# Mutating a minibinder against an Antigen I/II N-terminal domain-containing protein

The target is an Antigen I/II N-terminal domain-containing protein from Proteiniclasticum.

Target sequence: MKRKIIAGFMLLLLAFSFGCSKKDEVKEPQEGSPVGTDGEEEESAGPNVDKNLLSVEVTLPPDMAGDLSGFDREVYLKENPDFSDAKVMEDGSLWIKMSRDKHKEMMEEMSESIKETFNELIEGEDTPYIKDIRTSNGYKEVEVYVDRAGYENAFDFSGLTILLSVGFYQTFQGEEVELHLKYMDADTEEIIQESFLPEE

Starting binder: DDDEEDDEEDKIKKKKALRIIKKRLKRFFKRVGVGGDDDDFDDDDHPFFNPWLKRAAKLLEEEMRRRRRRRRRDD

The two are predicted to dock like this:
Amino acid sequence: MKRKIIAGFMLLLLAFSFGCSKKDEVKEPQEGSPVGTDGEEEESAGPNVDKNLLSVEVTLPPDMAGDLSGFDREVYLKENPDFSDAKVMEDGSLWIKMSRDKHKEMMEEMSESIKETFNELIEGEDTPYIKDIRTSNGYKEVEVYVDRAGYENAFDFSGLTILLSVGFYQTFQGEEVELHLKYMDADTEEIIQESFLPEE
Amino acid sequence: DDDEEDDEEDKIKKKKALRIIKKRLKRFFKRVGVGGDDDDFDDDDHPFFNPWLKRAAKLLEEEMRRRRRRRRRDD
Repeated sequence: MKRKIIAGFMLLLLAFSFGCSKKDEVKEPQEGSPVGTDGEEEESAGPNVDKNLLSVEVTLPPDMAGDLSGFDREVYLKENPDFSDAKVMEDGSLWIKMSRDKHKEMMEEMSESIKETFNELIEGEDTPYIKDIRTSNGYKEVEVYVDRAGYENAFDFSGLTILLSVGFYQTFQGEEVELHLKYMDADTEEIIQESFLPEE
Repeated sequence: DDDEEDDEEDKIKKKKALRIIKKRLKRFFKRVGVGGDDDDFDDDDHPFFNPWLKRAAKLLEEEMRRRRRRRRRDD
């Protein structure tokens, strides 16, 4: 499986996609096995049954979805074969559907890309004052350890880079974007600056 | 606008930061399989073609305004 999933991903922050939160109508009187029901209903017939019946839905808000004035569903899905469906909603947002397996692969690639971004902030030449980055709670908590003098004298853009990367990840998890970002003195571990993003 | 020379220096810093952010985001999306090759932009002269970079540019500009206000108070 290659990873040329294109279009519609150039989105961000304000996608509070609620995606796969289904209060769904599935009756609780099922056995509730964590798996096992997918494809079972329809499947006595065909091969390739429905191993991906469980789907994930992501909604990208209008200001993040790009220019959708020429949107054509069949063209879009042909260019993004890992998506099983897509449409422009009445409010101009872009709704995307994909299999749970493809969603899992995408989230793993996003996580690896976030780690690479953090390593570039630490080891790269653009932010030499950044010494370490520690995360928890699914990237909702990020501590950036810095040389204090270097940080205070710099025009720092790392917070935006972090927010955009983890926000994209959270959007595709179906979560609201939230980030508790702390800049820490690398020598004393004191908090230099603390932000809760996006701001209320 | 207030000081044109301060504004010019801040514009240069913003442009550099946005270029760096754009490069990192482009690599991020390419690794995830989004965005393909760079059809319409090659460098920082290119107008923003996707809303993600446009949103990032606005956030960066707002941060720069906050930094300018802080500098004036410290003077």

All structures and outcomes here are predicted by a structural model, and none has been measured.

## 1. G33->Y

G33->Y ranks lower than the starting design, which remains the template. This loop glycine has no steady target contact, and with tyrosine the binder cannot be placed reliably. Perhaps the loop needs glycine's flexibility.

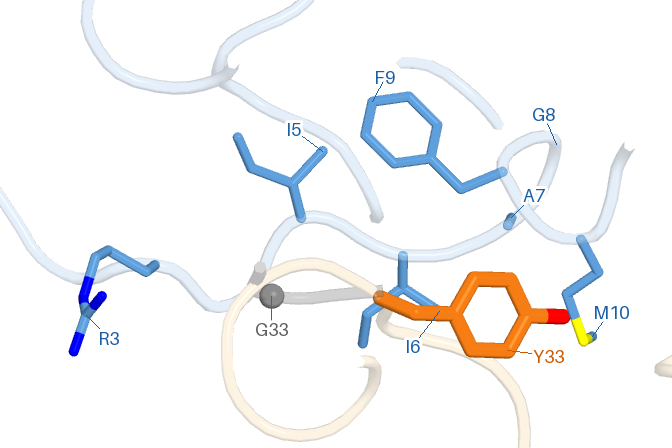
G33->Y overlaid on the earlier pose, with the old side chain gray, the new one orange and target residues R3 and I5 to M10 blue. Each close-up shows one of several predicted models, with close polar atoms joined by dashes; only those that persist from model to model count as bonds in the text.

## 2. A17->R

A17->R is predicted to impair binding and is dropped. The alanine, in the first helix, rests against target F155 and F157, whereas the mutant's pose is uncertain. A long, charged side chain probably fits poorly against these rings.

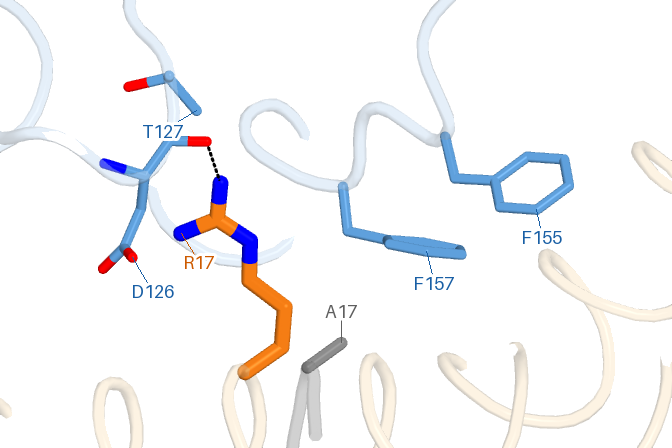
A17->R with target D126, T127, F155 and F157.

## 3. F28->M + L59->V

F28->M + L59->V outperforms the template in silico and replaces it. In the first helix, methionine keeps the phenylalanine's contacts with target M110, S113 and F168 and adds I114 and S165, perhaps because it can flex to fit. V59, in the second helix, still meets target L160. The pose shifts too, so neither mutation takes sole credit.

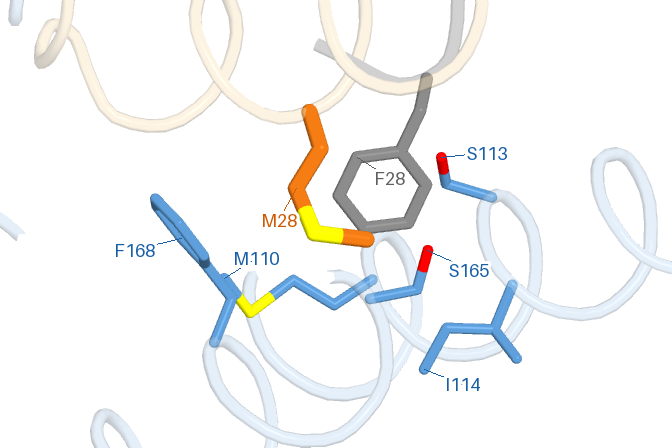
F28->M with target M110, S113, I114, S165 and F168.

## 4. F29->W + F49->L + R67->E

F29->W + F49->L + R67->E leaves predicted affinity about the same, and the template stays. Tryptophan loses F29's packing on target F168 without an evident net cost. The other two sites are marginal in this pose: position 49 grazes target G66 and D67 either way, and glutamate gives up only R67's faint contacts with target N153 to F155.

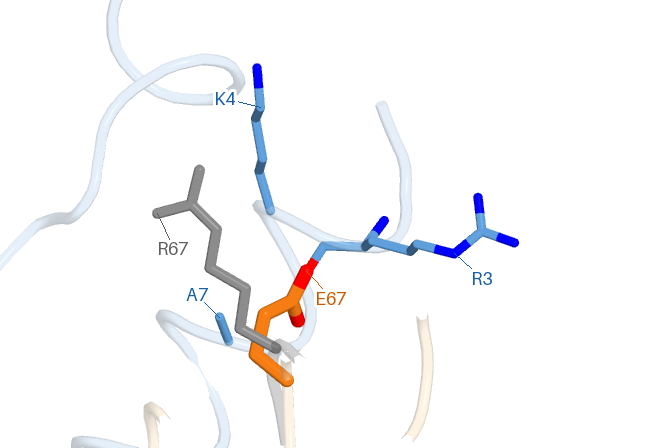
R67->E with target R3, K4 and A7, the old binder overlaid on the new pose.

## 5. P51->A + W52->A + R55->I

With P51->A + W52->A + R55->I, the modelled interface improves, and all three are kept. This stretch of the second helix gives up W52's hydrogen bonds and R55's salt bridge to target D63. In the shifted pose, A51 meets target M64, A52 meets F168 and I55 meets L164. Compact nonpolar residues may let the helix settle onto this hydrophobic surface, though their contributions cannot be separated.

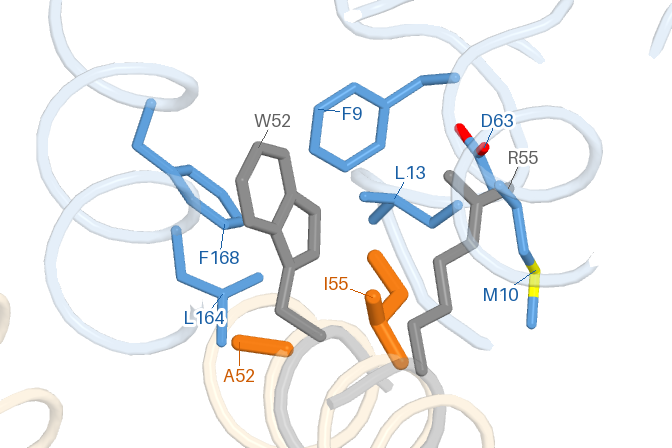
W52->A and R55->I with target residues including D63, L164 and F168, the old binder overlaid on the new pose.

## 6. R24->F

R24->F is expected to enhance affinity and joins the template. The arginine, in the first helix, lies against target T117 and forms a salt bridge with E120. Phenylalanine touches both and also reaches L121 and T161, while binder K23 picks up the bridge. The ring seems to fill a partly nonpolar patch, leaving the charge pairing to its neighbour.

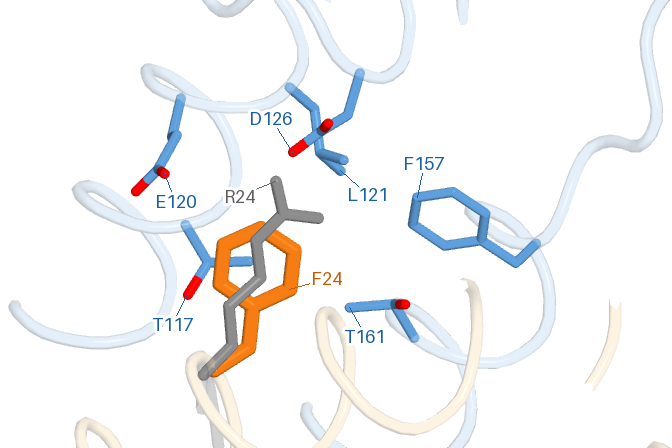
R24->F with target T117, E120, L121, D126, F157 and T161.

## 7. V34->L + M64->V

V34->L + M64->V ranks higher and becomes the template. The loop valine only brushes target E79 to D82, while the longer leucine packs against F83. Binder position 64 contacts target F155 before and after. The new hydrophobic contact is a plausible explanation, but it is not tested alone.

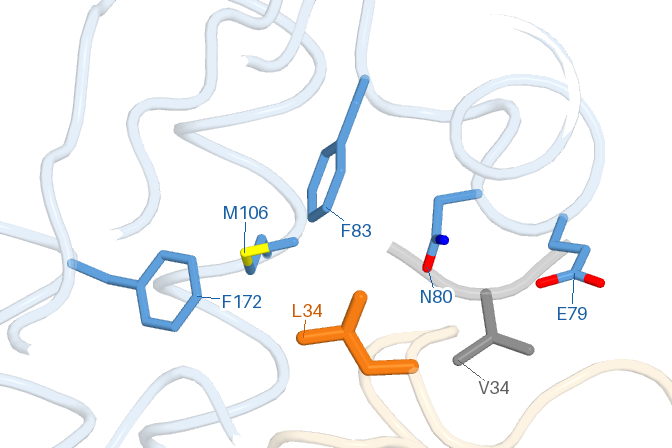
V34->L with target E79, N80, F83, M106 and F172.

## 8. K13->Y + L60->K

K13->Y + L60->K sharply underperforms in silico and is discarded. Y13 adds target F157 to the lysine's contact with F155, but K60 loses the leucine's packing on F155 and L160. The pose shifts, and binder A17 and I21 leave target F157. I suspect the charge introduced on the second helix's hydrophobic face, although the tyrosine may contribute.

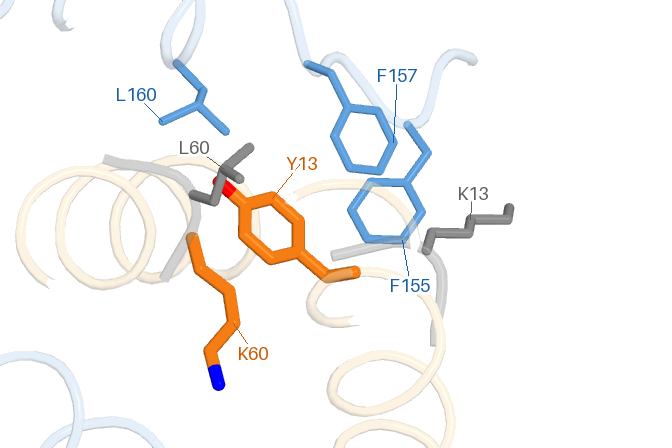
K13->Y and L60->K with target F155, F157 and L160, the old binder overlaid on the new pose.

## 9. D10->E

D10->E ranks level with the template and is not kept. Either acid, early in the first helix, only skims target F155, so the extra methylene probably has little to act on.

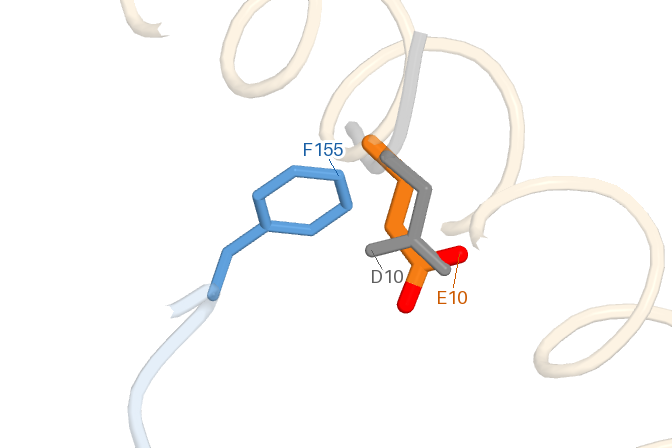
D10->E beside target F155.

## 10. D10->E + K13->P + A56->N

With D10->E + K13->P + A56->N, the modelled interface deteriorates severely, so the template stands. E10 has no steady contact and was neutral alone, which points to the other two mutations. P13 still touches target F155, and N56 still touches L160. However, proline can disrupt a helix, and asparagine puts a polar amide against a leucine. Either could be responsible.

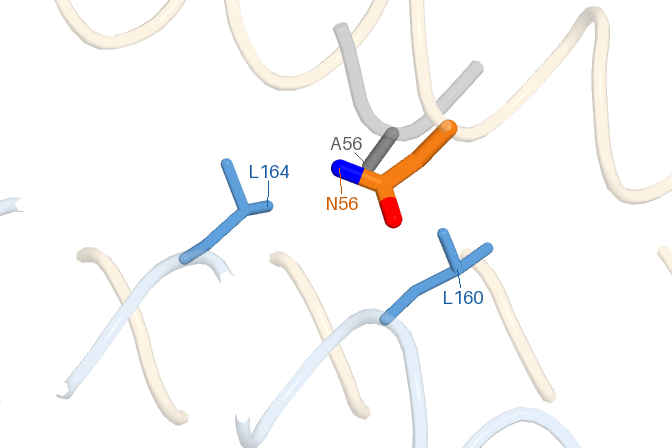
A56->N with target L160 and L164.

## 11. V32->T + R69->F

V32->T + R69->F makes no clear difference to predicted binding and is set aside. At the end of the first helix, threonine keeps the valine's contacts with target E109 and M110 but loses M106, suggesting some tolerance for polarity. Binder position 69 has no steady partner with either side chain.

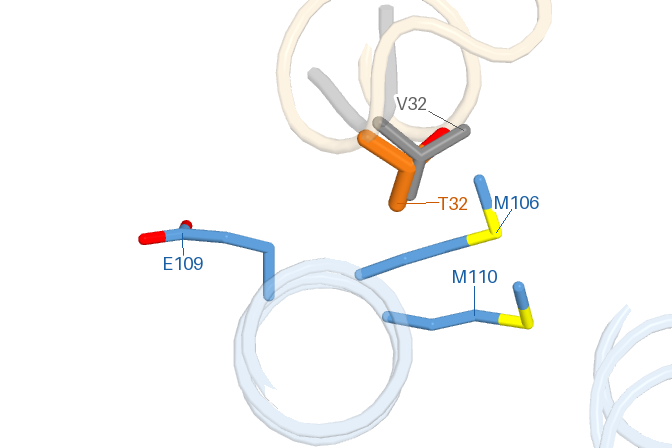
V32->T with target M106, E109 and M110.

## 12. V32->A

V32->A performs much like the template in silico, and valine stays. Alanine retains only target M110, losing M106 and E109. Together with the threonine mutant, this suggests that valine's extra packing contributes little.

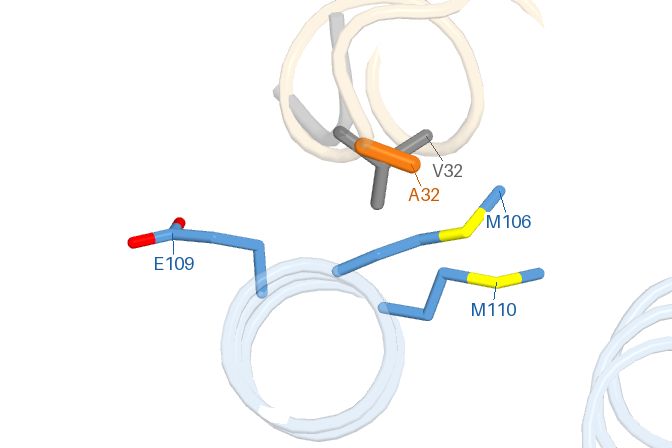
V32->A with target M106, E109 and M110.

## 13. K23->R + K58->R + E63->K

For K23->R + K58->R + E63->K, expected affinity holds steady, and none is adopted. R23 keeps the salt bridge to target E120 and adds one to D126, while R58 merely grazes target M10. Binder position 63 packs on target F155 with either charge, presumably through its aliphatic stem. The extra salt bridge brings no visible net gain.

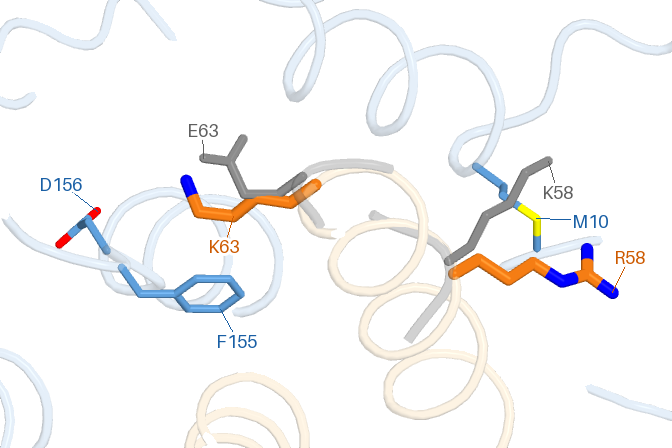
E63->K and K58->R with target M10, F155 and D156.

## 14. V64->S + R67->V

V64->S + R67->V is expected to reduce affinity and is rejected. Both positions in the second helix still touch target F155, but serine offers the ring less nonpolar surface. Valine also cannot make the hydrogen bond that R67, in this template, donates to the backbone of target A154. Either loss could matter.

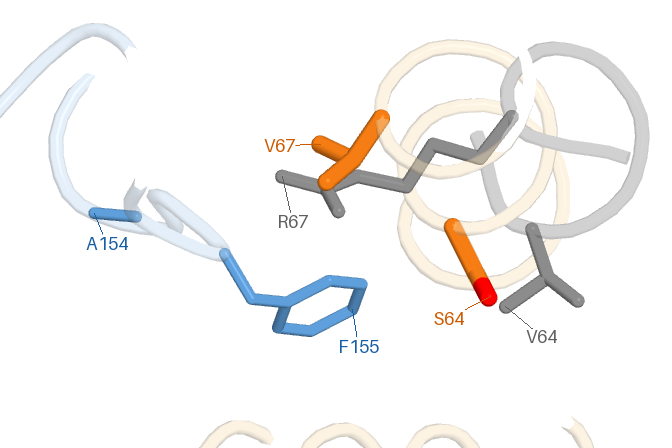
R67->V and V64->S with target A154 and F155.

## 15. K13->N

The ranking is essentially unchanged by K13->N, so lysine remains. Asparagine touches target F155 as lysine does, suggesting that this contact needs neither positive charge nor a long side chain.

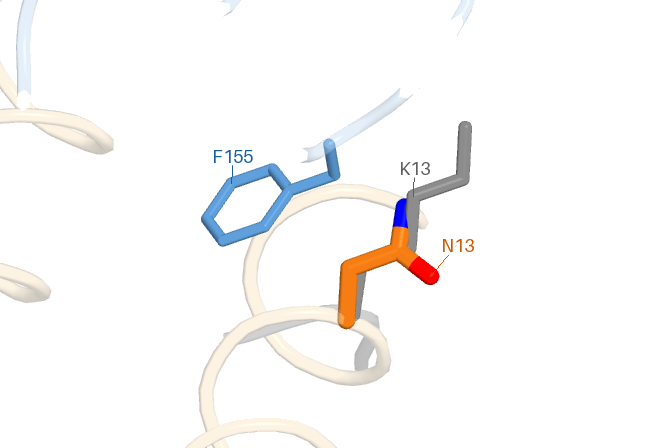
K13->N beside target F155.

## 16. K58->R

K58->R has no appreciable effect in silico and is not carried forward. The lysine has no steady partner, and arginine only brushes target L13. This looks like a conservative swap outside the main interface.

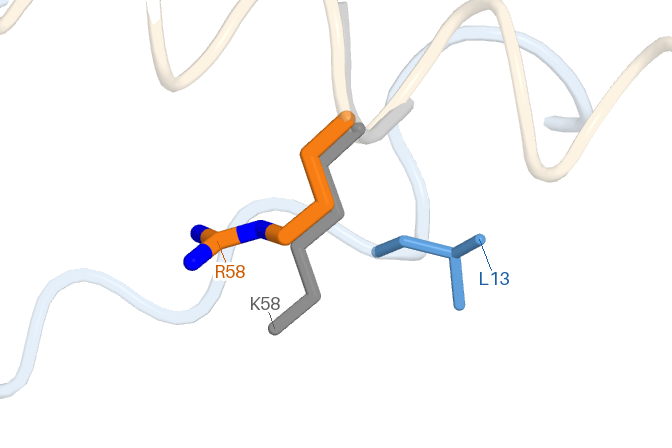
K58->R near target L13.

## 17. D10->K + F24->A + V64->I

D10->K + F24->A + V64->I is predicted to impair binding greatly and is dropped. K10 loses a faint contact with target F155, while I64 keeps valine's packing on that ring. A24 retains only target T117, losing E120, L121 and T161. Given the earlier gain from phenylalanine here, its removal is the likeliest cause, though this mutant does not isolate it.

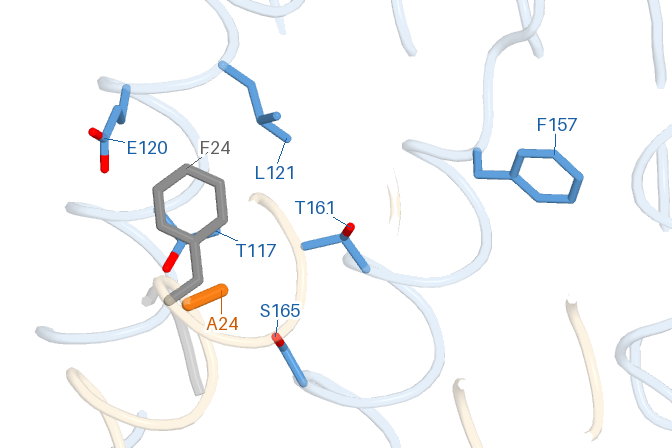
F24->A with target T117, E120, L121, F157, T161 and S165.

## The best design

Mutant 7 is the best overall, ranking far above the start with a confidently predicted interface. It carries R24->F + F28->M + V34->L + P51->A + W52->A + R55->I + L59->V + M64->V.

Final binder: DDDEEDDEEDKIKKKKALRIIKKFLKRMFKRVGLGGDDDDFDDDDHPFFNAALKIAAKVLEEEVRRRRRRRRRDD

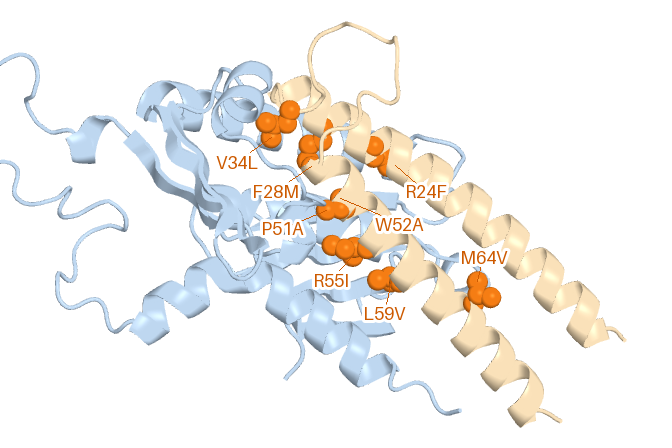
The final complex, with the target pale blue, the binder pale orange and side chains that differ from the start as orange spheres.

## What this target wants

The predictions favor two binder helices presenting mostly nonpolar faces. The clearest single preference is phenylalanine at binder position 24, against target T117, L121 and T161. Also on the first helix, small A17 and aliphatic I20 and I21 cover target F157, and flexible M28 meets target M110. In the loop, the favored design keeps G33 and uses L34 to reach target F83.

On the second helix, F48 sits among target F83, F168 and F172, although it was never mutated. Small or aliphatic residues at binder positions 51, 52, 55, 56, 59, 60 and 64 follow target M64, F168, L164, L160 and F155. Binder R67 hydrogen-bonds to the target's A154 backbone, while K23, R27 and R31 pair with the target's acidic E109, E116 and E120.

Binder positions 10, 32 and 58 tolerate modest changes, and 13 accepts asparagine. The predictions argue against tyrosine at 33 and arginine at 17. With less certainty, since these mutations came in groups, they also disfavor alanine at 24, proline at 13, polar or charged residues at 56, 60 and 64, and the loss of R67's hydrogen bond.